Researcher: The target is UPF0250 protein COSY_0496 from Vesicomyosocius okutanii. Its site spans several strands, with neighboring helices and loops. The binder is an antibody Fv, numbered sequentially along each chain.

Target: MITVNSTSETLFNFPCDYSIKIFGKNCEKFQNTICTIVERHTHKLNPNKITKKHSSKGNYVSFSIRIIANSRIQLDSINQDLKNCNLVSYVL

Starting Fv: VH: QVQLVQSGAEVKKPGASVKVSCKASGYTLEDYIMHWVRQAPGQGLEWMGYIFQFFNALKYNEKFRGKATMTSDTSASTAYMELSSLRSDDTAVYYCARSSFTQGLSEYWGQGTTVTVSS VL: DIVMTQSPSTLSASVGDRVTITCKASQDINNWLAWYQQKPGKAPKLLISDATTLQSGVPSRFSGSGSGTEFTLTISSLQPDDFATYFCQQLYSGLATFGQGTKLEIK

This is the structural model for those sequences.
């Protein structure tokens, strides 16, 4: 069961497991780009903590990236950097 | 082009339910967040929640939890919002709005559906 | 929840006036704020994204400013078409909260 994260007022007990859901254009650079962005704010990502899903028509792709989140500031920084990326459509 | 066409106005009695439809064209419904927004007569905009079918993700404003139910039918390219146990203060215009890919902005709005609850 | 508070609630002005509408957030929302215009009987229209970015087709007399907790929408020279209700919306959290609105009326 995938938990939706919207950077809303969800109560967190840090440090915690957190799943970042990123939806964007299906292109070859997408995964490396978003992983680079996320890794600016956390440890190097474990490939086994990354899952991929394609849209029904194949034009879009999502990645669910599980991290150990240490603070609200860390999550907000990741969200802001992802939202500023032109390949990213939604961050949940 | 992108268009959201909502079902027609409804007049209901207290205690009834109503299901508002929002037919989407010009894009793939499951790929975009759909917001529902209400506006009571002479009042401001109230965000009710969103549905993102791609993730099976639902988010409700707590004010509307248990009152509103948002669903979608991807094969019919239609989003739905149902209100239960209607009361006179549920009288409002209800909008669907598709979020843009950039910043989650509501770029495309349905024309609105007026729901009137009166005895 | 992030509460968005607009002021004033109602503003009376004349064609040609410079008007400013303020939106205050209950917490720091960076620049993740949008402004909408709504005319009676119509759906809202997006004017400004990211606090300051004018949307395509919006007249240059509209401008947005601010960051953090305080934001303004300015109309530099009011035109007849500008009499409407204006809403700010925060996009920082997924709850997409609106301000209560500012009704701009002809004096």
């Amino acid at each position: 069961m995938i938990t939706v994260n919207s950077t809303s007022e969800t109560l967190f007990n840090f440090p915690c497991d957190y799943s970042i859901k990123i939806f964007g254009k299906n292109c070859e650079k997408f995964q490396n780009t978003i992983c680079t962005i996320v890794e600016r704010h956390t440890h190097k990502l474990n490939p086994n903590k990354i899952t991929k899903k394609h849209s029904s028509k194949g034009n879009y792709v999502s990645f669910s990236i599980r991290i150990i989140a240490n603070s609200r500031i860390q999550l907000d920084s990741i969200n802001q950097d992802l939202k500023n990326c032109n390949l990213v459509s939604y961050v949940l | 082009q992108v268009q959201l066409v909502q079902s027609g106005a409804e007049v209901k009695k207290p205690g009834a339910s109503v299901k508002v439809s929002c037919k989407a064209s010009g894009y793939t419904l499951e790929d975009y967040i759909m917001h529902w927004v209400r506006q009571a007569p002479g009042q401001g905009l109230e965000w009710m929640g969103y549905i993102f079918q791609f993730f099976n993700a639902l988010k409700y404003n707590e004010k509307f939890r248990g009152k509103a139910t948002m669903t979608s039918d991807t094969s019919a390219s239609t989003a739905y919002m149902e209100l239960s146990s209607l009361r006179s203060d549920d009288t409002a215009v209800y909008y669907c709005a598709r979020s843009s890919f950039t910043q989650g902005l509501s770029e495309y709005w349905g024309q609105g559906t007026t729901v009137t609850v009166s005895s | 929840d992030i509460v968005m508070t607009q002021s004033p609630s109602t503003l009376s002005a004349s064609v040609g006036d410079r008007v400013t509408i303020t939106c205050k957030a209950s917490q720091d929302i960076n620049n993740w704020l949008a402004w909408y215009q709504q005319k009676p009987g119509k759906a809202p229209k997006l004017l400004i994204s990211d606090a300051t970015t004018l949307q395509s087709g919006v007249p240059s007399r509209f401008s947005g400013s601010g960051s953090g907790t305080e934001f303004t929408l300015t109309i530099s020279s009011l035109q007849p078409d500008d009499f409407a209700t204006y809403f700010c919306q925060q996009l920082y959290s997924g709850l997409a909260t609106f301000g209560q609105g500012t009704k701009l009326e002809i004096k």

How do they meet?

Modeller: All structures and binding changes here are computed, not measured. VH Phe52, Phe54, Phe55 and Phe101 cover the target's strands around Phe23, Tyr90 and Leu92. VL Trp32 and Tyr92 meet the target helix bearing Asp76, Asn79, Gln80 and Lys83.

Researcher: What happens with VH F55I plus VL W32F and G94N?

Modeller: Predicted affinity falls sharply. Originally, VH Phe55 rests against target Lys21, Ser62 and Leu92, VL Trp32 covers the helix, and VL Gly94 hydrogen-bonds to target Ser6, backbone to backbone. The mutant cannot be placed reliably, so its contacts are unknown.

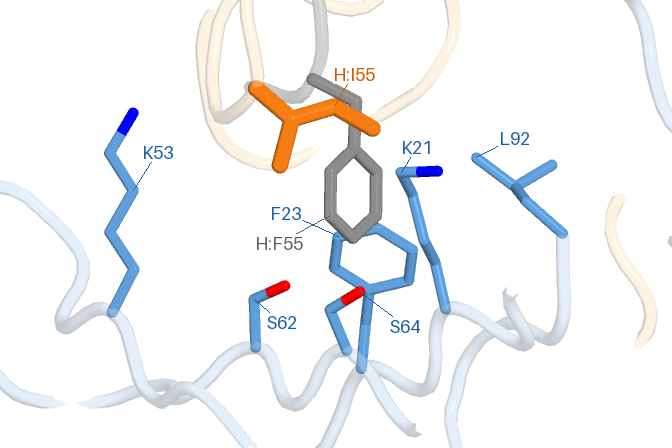
VH F55I, with the old side chain gray, the new one orange, and target residues including Lys21, Ser62 and Leu92 blue. Each close-up shows one of several predicted models, with close polar atoms joined by dashes; the text goes by what most predictions agree on, which may be fewer bonds.

Researcher: And VL G94N alone?

Modeller: It is strongly disfavored by the calculation, again without a dependable pose. In the starting arrangement, the close backbone approach to target Ser6 may require glycine's small size or flexibility.

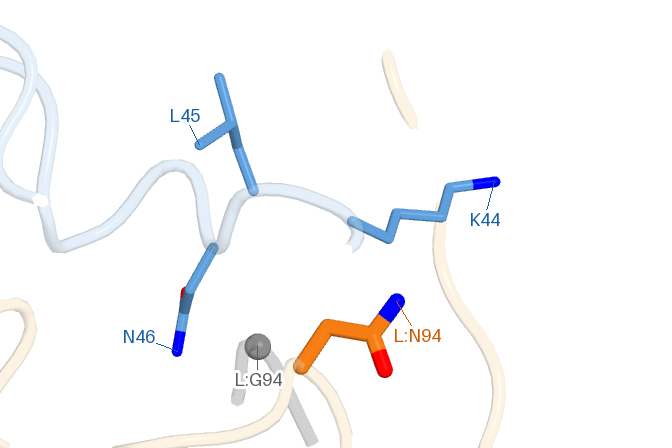
VL G94N near target Lys44, Leu45 and Asn46, with the old binder overlaid on the new pose.

Researcher: What about VH S99E, F101H and Q103T?

Modeller: That mutant is far less likely to bind, by the model. Beforehand, the VH Ser99 backbone bonds to target Tyr90, VH Phe101 lies among target Phe23, Tyr60, Ser89 and Tyr90, and VH Gln103 grazes target Lys83. No credible pose emerges, and the blame cannot be divided.

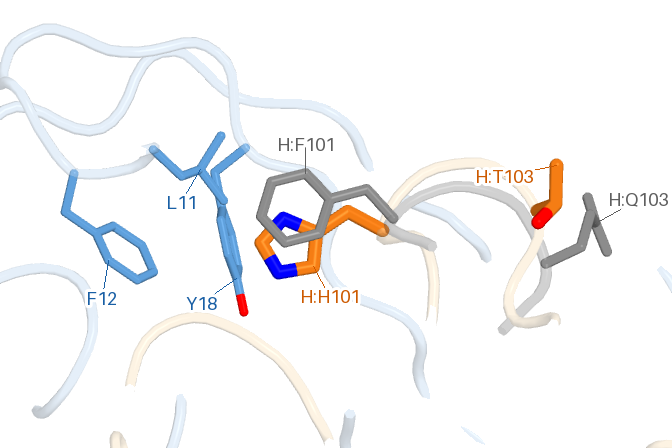
VH F101H and Q103T near target Leu11, Phe12 and Tyr18, with the old binder overlaid on the new pose.

Researcher: VH F101N with VL W32T and S93Q?

Modeller: Predicted affinity is about level, so the starting design stays. In a shifted pose, VH Asn101 gives up packing against target Phe23 and Tyr90 but hydrogen-bonds to Tyr60 and Ser89. VL Thr32 loses most of tryptophan's helix contact, and VL Gln93 only brushes target Arg72. New polar bonds may offset the lost aromatic surface.

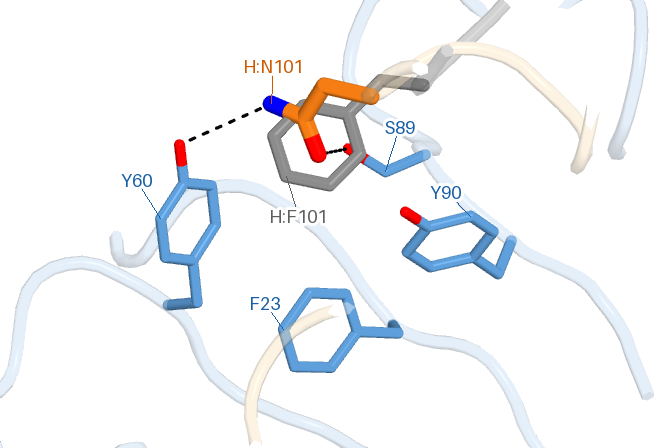
VH F101N with target Phe23, Tyr60, Ser89 and Tyr90.

Researcher: VH F55I and S100N with VL W32F?

Modeller: Predicted affinity is much lower, and the pose is uncertain. VH Ser100 originally only skims target Tyr90. Shrinking the other two side chains may cost packing on both strands and helix, though no mutation is isolated.

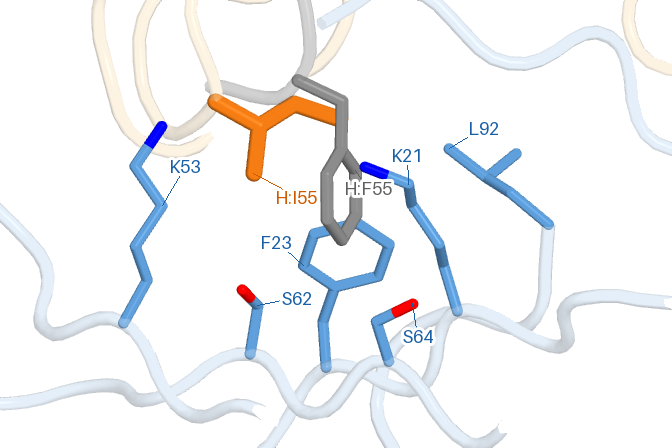
VH F55I with target Lys21, Phe23, Ser62 and Leu92.

Researcher: How does VL S93H fare?

Modeller: Predicted affinity rises slightly, making this the best design so far. Serine hardly reaches target Ser6, whereas histidine lies against target Phe12, Leu75 and Asn79 and hydrogen-bonds to Asp76. A polar ring plausibly suits this mixed surface. The pose shifts, and VL Trp32 leaves target Lys83.

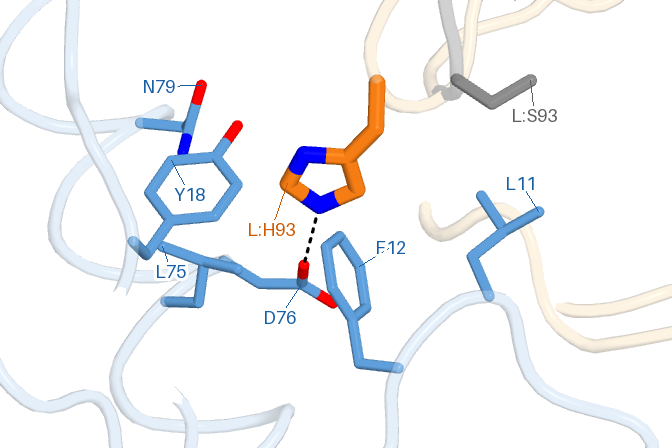
VL S93H with target Phe12, Leu75, Asp76 and Asn79, the old binder overlaid on the new pose.

Researcher: From there, VH S100N with VL W32F and H93S?

Modeller: The calculation strongly disfavors it and settles on no trustworthy pose. It removes the VL His93 ring and the VL Trp32 indole, whose hydrogen bond to target Gln80 a phenyl ring could not make. VH Ser100 bonds to target Tyr90 through backbone, so asparagine's effect there is unclear.

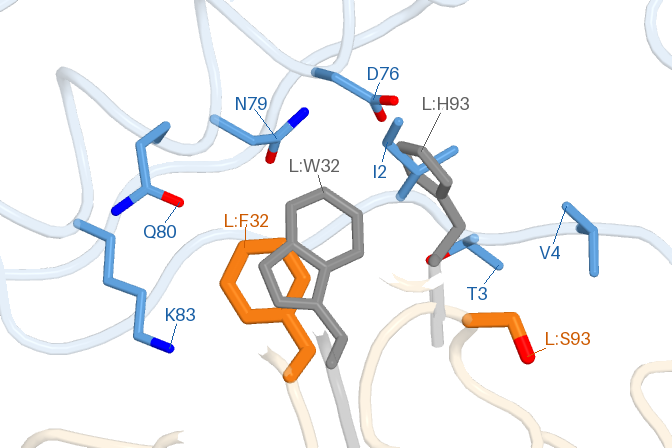
VL H93S and W32F with target Asp76, Asn79, Gln80 and Lys83.

Researcher: VH T28D with VL L91A and G94N?

Modeller: Predicted affinity is slightly higher, and all three carry forward. VH Asp28 turns a hydrogen bond with target Lys57 into a salt bridge. VL position 91 has no stable contact either way. VL Asn94 bonds to the backbone of target Val91. Glycine's bond to target Ser6 is already gone in this background, which may explain why asparagine is now tolerated. Elsewhere, VL gains contacts with target Gln80 and Lys83 but loses those with Leu11 and Phe12.

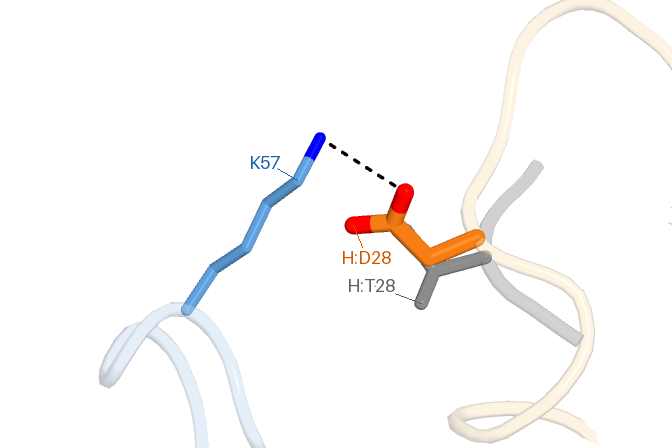
VH T28D with target Lys57.

Researcher: VH L58I, S99A and F101H?

Modeller: Predicted affinity rises greatly, and this becomes the best design so far. VH His101 touches target Phe23, Tyr60, Ser89 and Tyr90, where phenylalanine in the preceding design reaches only Ser89 and Tyr90. VH Ala99 keeps the backbone bond to target Tyr90, and VH position 58 stays off the interface. Histidine may suit this mix of rings and hydroxyls, but the credit belongs to the set, especially as F101H also occurs in an earlier, disfavored mutant.

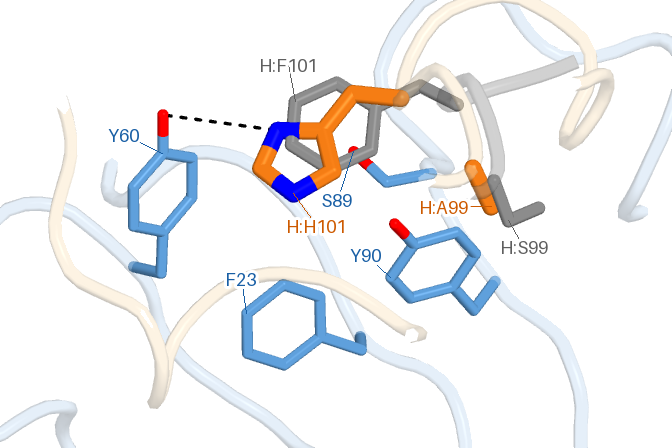
VH F101H and S99A with target Phe23, Tyr60, Ser89 and Tyr90.

Researcher: What does VL N31Q do?

Modeller: Predicted affinity hardly moves, and the mutation is not kept. Asparagine makes no lasting contact, and the longer glutamine just reaches target Asn84, suggesting a peripheral position.

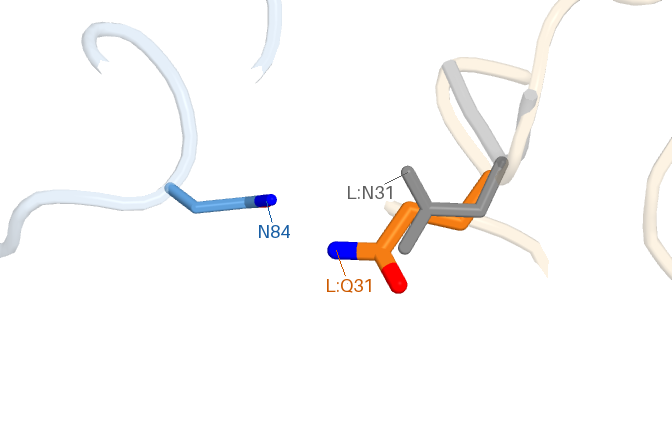
VL N31Q with target Asn84.

Researcher: VH H101S with VL W32F and H93Y?

Modeller: By the model, this is much less likely to bind. VH Ser101 retains only target Ser89, and VL Phe32 loses target Gln80. As the pose shifts, VL Tyr93 trades target Val4 and Asn79 for Ser8 and a hydrogen bond to Asp76. Lost ring packing at VH position 101 is a plausible contributor.

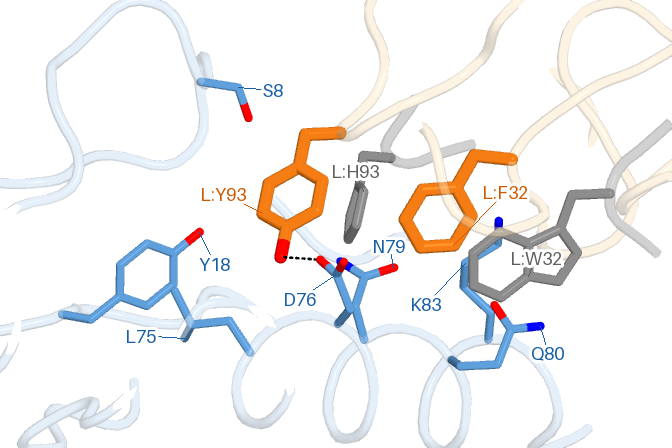
VL H93Y and W32F with target Ser8, Asp76, Asn79, Gln80 and Lys83.

Researcher: VL A91E, Y92T and H93N?

Modeller: Predicted affinity is essentially unchanged, so none is kept. VL Thr92 loses tyrosine's hydrogen bond to target Asp76, while VL Asn93 replaces histidine's packing with a hydrogen bond to target Asn79. VL position 91 still only grazes target Lys83. This stretch of loop seems adaptable.

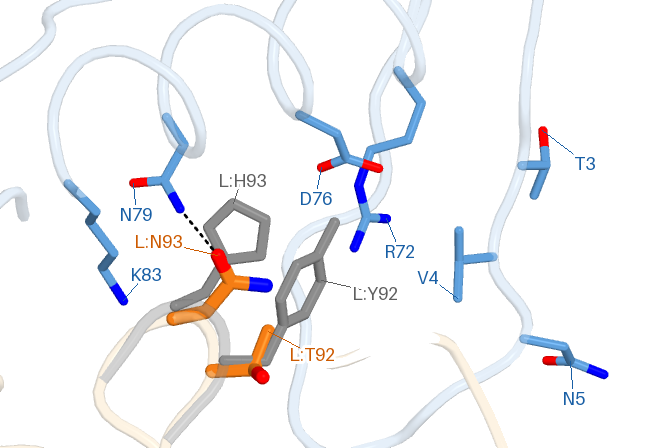
VL H93N and Y92T with target Val4, Asp76, Asn79 and Lys83.

Researcher: VH I33L and K59F with VL H93K?

Modeller: The calculation has no clear preference, and the best design so far stands. VH Leu33 preserves isoleucine's contacts with target Tyr90. In a shifted pose, VH Phe59 lies along target Asn5, Ser6 and Thr7, a segment lysine scarcely reaches. VL Lys93 swaps packing for a salt bridge to target Asp76. The added contacts bring no net predicted gain.

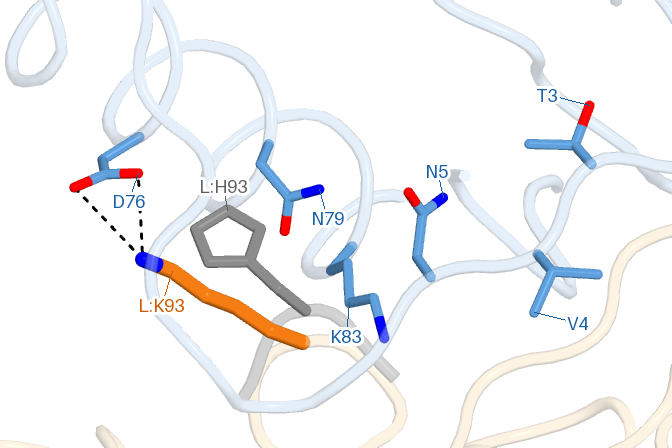
VL H93K with target Val4, Asp76 and Asn79.

Researcher: VH Y50L and H101W with VL N30Y?

Modeller: Predicted affinity falls steeply. VH Trp101 reaches target Gly24 and Lys25 instead of Phe23 and Tyr90, and the backbone bonds from VH Ile33 and Ala99 to target Tyr90 disappear. Tryptophan may be too bulky here, though it is not isolated. VH Leu50 loses a faint contact with target Leu92, while VL Tyr30 still bonds to target Gln80.

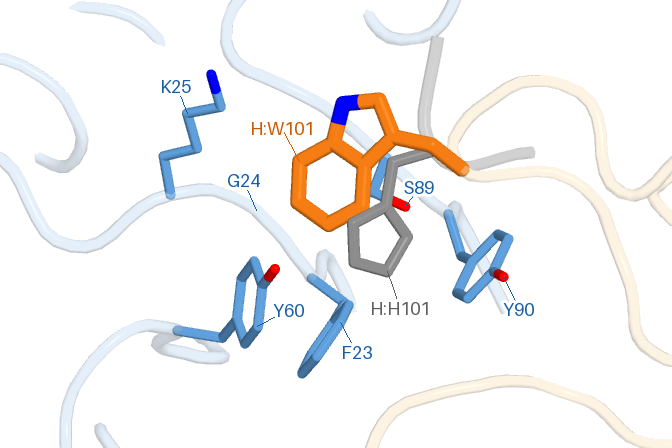
VH H101W with target Phe23, Gly24, Lys25, Tyr60, Ser89 and Tyr90.

Researcher: VH H101F with VL W32F and H93S?

Modeller: Predicted affinity is lower. VH Phe101 touches the same residues as histidine, so its contacts do not explain the drop. VL Phe32 loses target Asn79 and Gln80, and VL Ser93 moves from target Val4 and Asn79 to Ile2 and Thr3. Reduced coverage of the helix may be responsible.

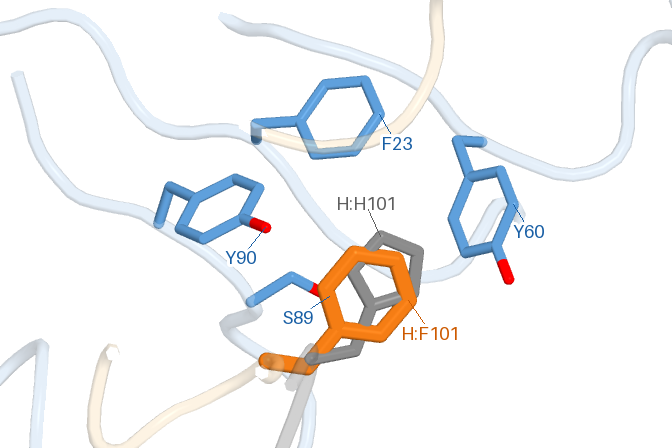
VH H101F with target Phe23, Tyr60, Ser89 and Tyr90.

Researcher: And VH F52L by itself?

Modeller: It is disfavored by the calculation. Phenylalanine spans target Phe23, Tyr90 and Leu92, while leucine reaches only Tyr90. Nearby, VH Phe54 loses its backbone bond to target Lys53. This patch appears to need a broad ring as well as hydrophobicity.

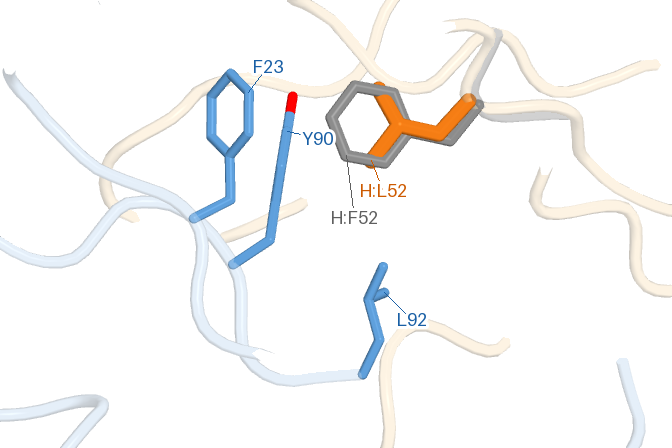
VH F52L with target Phe23, Tyr90 and Leu92.

Researcher: VH A99E, Q103T and E107A?

Modeller: Predicted affinity holds roughly steady, and nothing carries forward. VH Glu99 keeps the backbone bond to target Tyr90 and also leans against that residue. A main-chain bond may explain why different side chains serve. VH positions 103 and 107 make no persistent contact before or after.

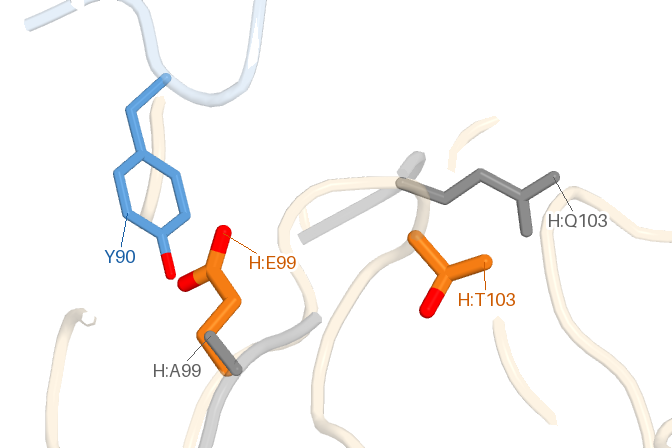
VH A99E and Q103T with target Tyr90.

Researcher: What about VL Y92E?

Modeller: It is about as likely to bind, by the model, and is not kept. Glutamate gives up the hydrogen bond to target Asp76 and only skims Gln80 and Lys83. VL Trp32 loses some helix packing, but new bonds from VH Lys59 to target Ser6 and Glu9 may compensate.

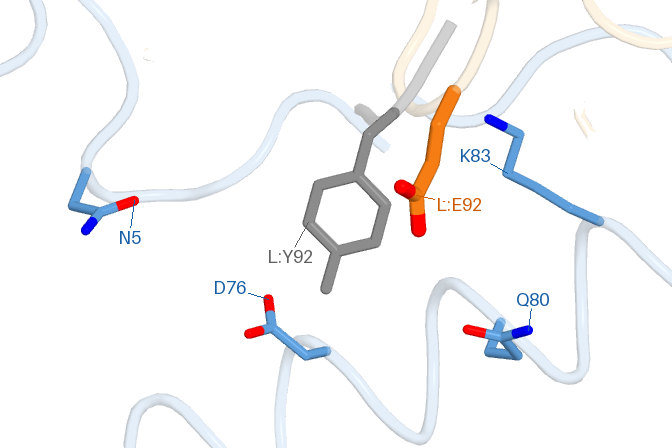
VL Y92E with target Asn5, Asp76, Gln80 and Lys83.

Researcher: Which design is best overall?

Modeller: The one carrying VH T28D, L58I, S99A and F101H with VL L91A, S93H and G94N. Its predicted affinity is far higher than the starting design's, with moderate confidence in the modelled interface.

Its sequence: VH: QVQLVQSGAEVKKPGASVKVSCKASGYDLEDYIMHWVRQAPGQGLEWMGYIFQFFNAIKYNEKFRGKATMTSDTSASTAYMELSSLRSDDTAVYYCARASHTQGLSEYWGQGTTVTVSS VL: DIVMTQSPSTLSASVGDRVTITCKASQDINNWLAWYQQKPGKAPKLLISDATTLQSGVPSRFSGSGSGTEFTLTISSLQPDDFATYFCQQAYHNLATFGQGTKLEIK

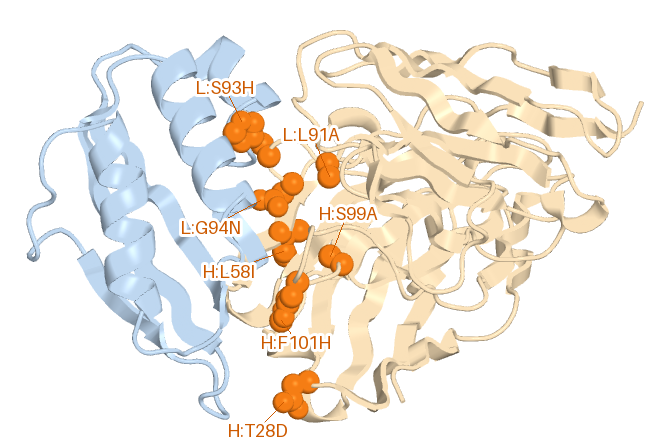
The whole final complex, with the target pale blue, the binder pale orange, and side chains that differ from the start as orange spheres.

Researcher: What does this target want from a binder?

Modeller: The predictions favor aromatic rings over the target's strands around Phe23, Tyr90 and Leu92. The clearest case is VH Phe52, where leucine alone lowers predicted affinity, and VH Phe54 and Phe55 extend that cover. At VH position 101 they lean toward a medium-sized ring such as histidine, although asparagine is tolerated in one combination. The favored design also keeps backbone bonds from VH positions 33 and 99 to target Tyr90, and sets acidic VH Asp28 and Glu30 against target Lys57 and Ser56.

On the helix, the predictions favor VL Trp32 and a polar side chain longer than serine at VL position 93, able to reach target Asp76 or Asn79. VL positions 31, 91 and 92 look permissive, while VL Asn94 depends on its background. Besides VH F52L, they argue against serine or tryptophan at VH position 101, VH F55I and VL W32F, though these appear only alongside other mutations.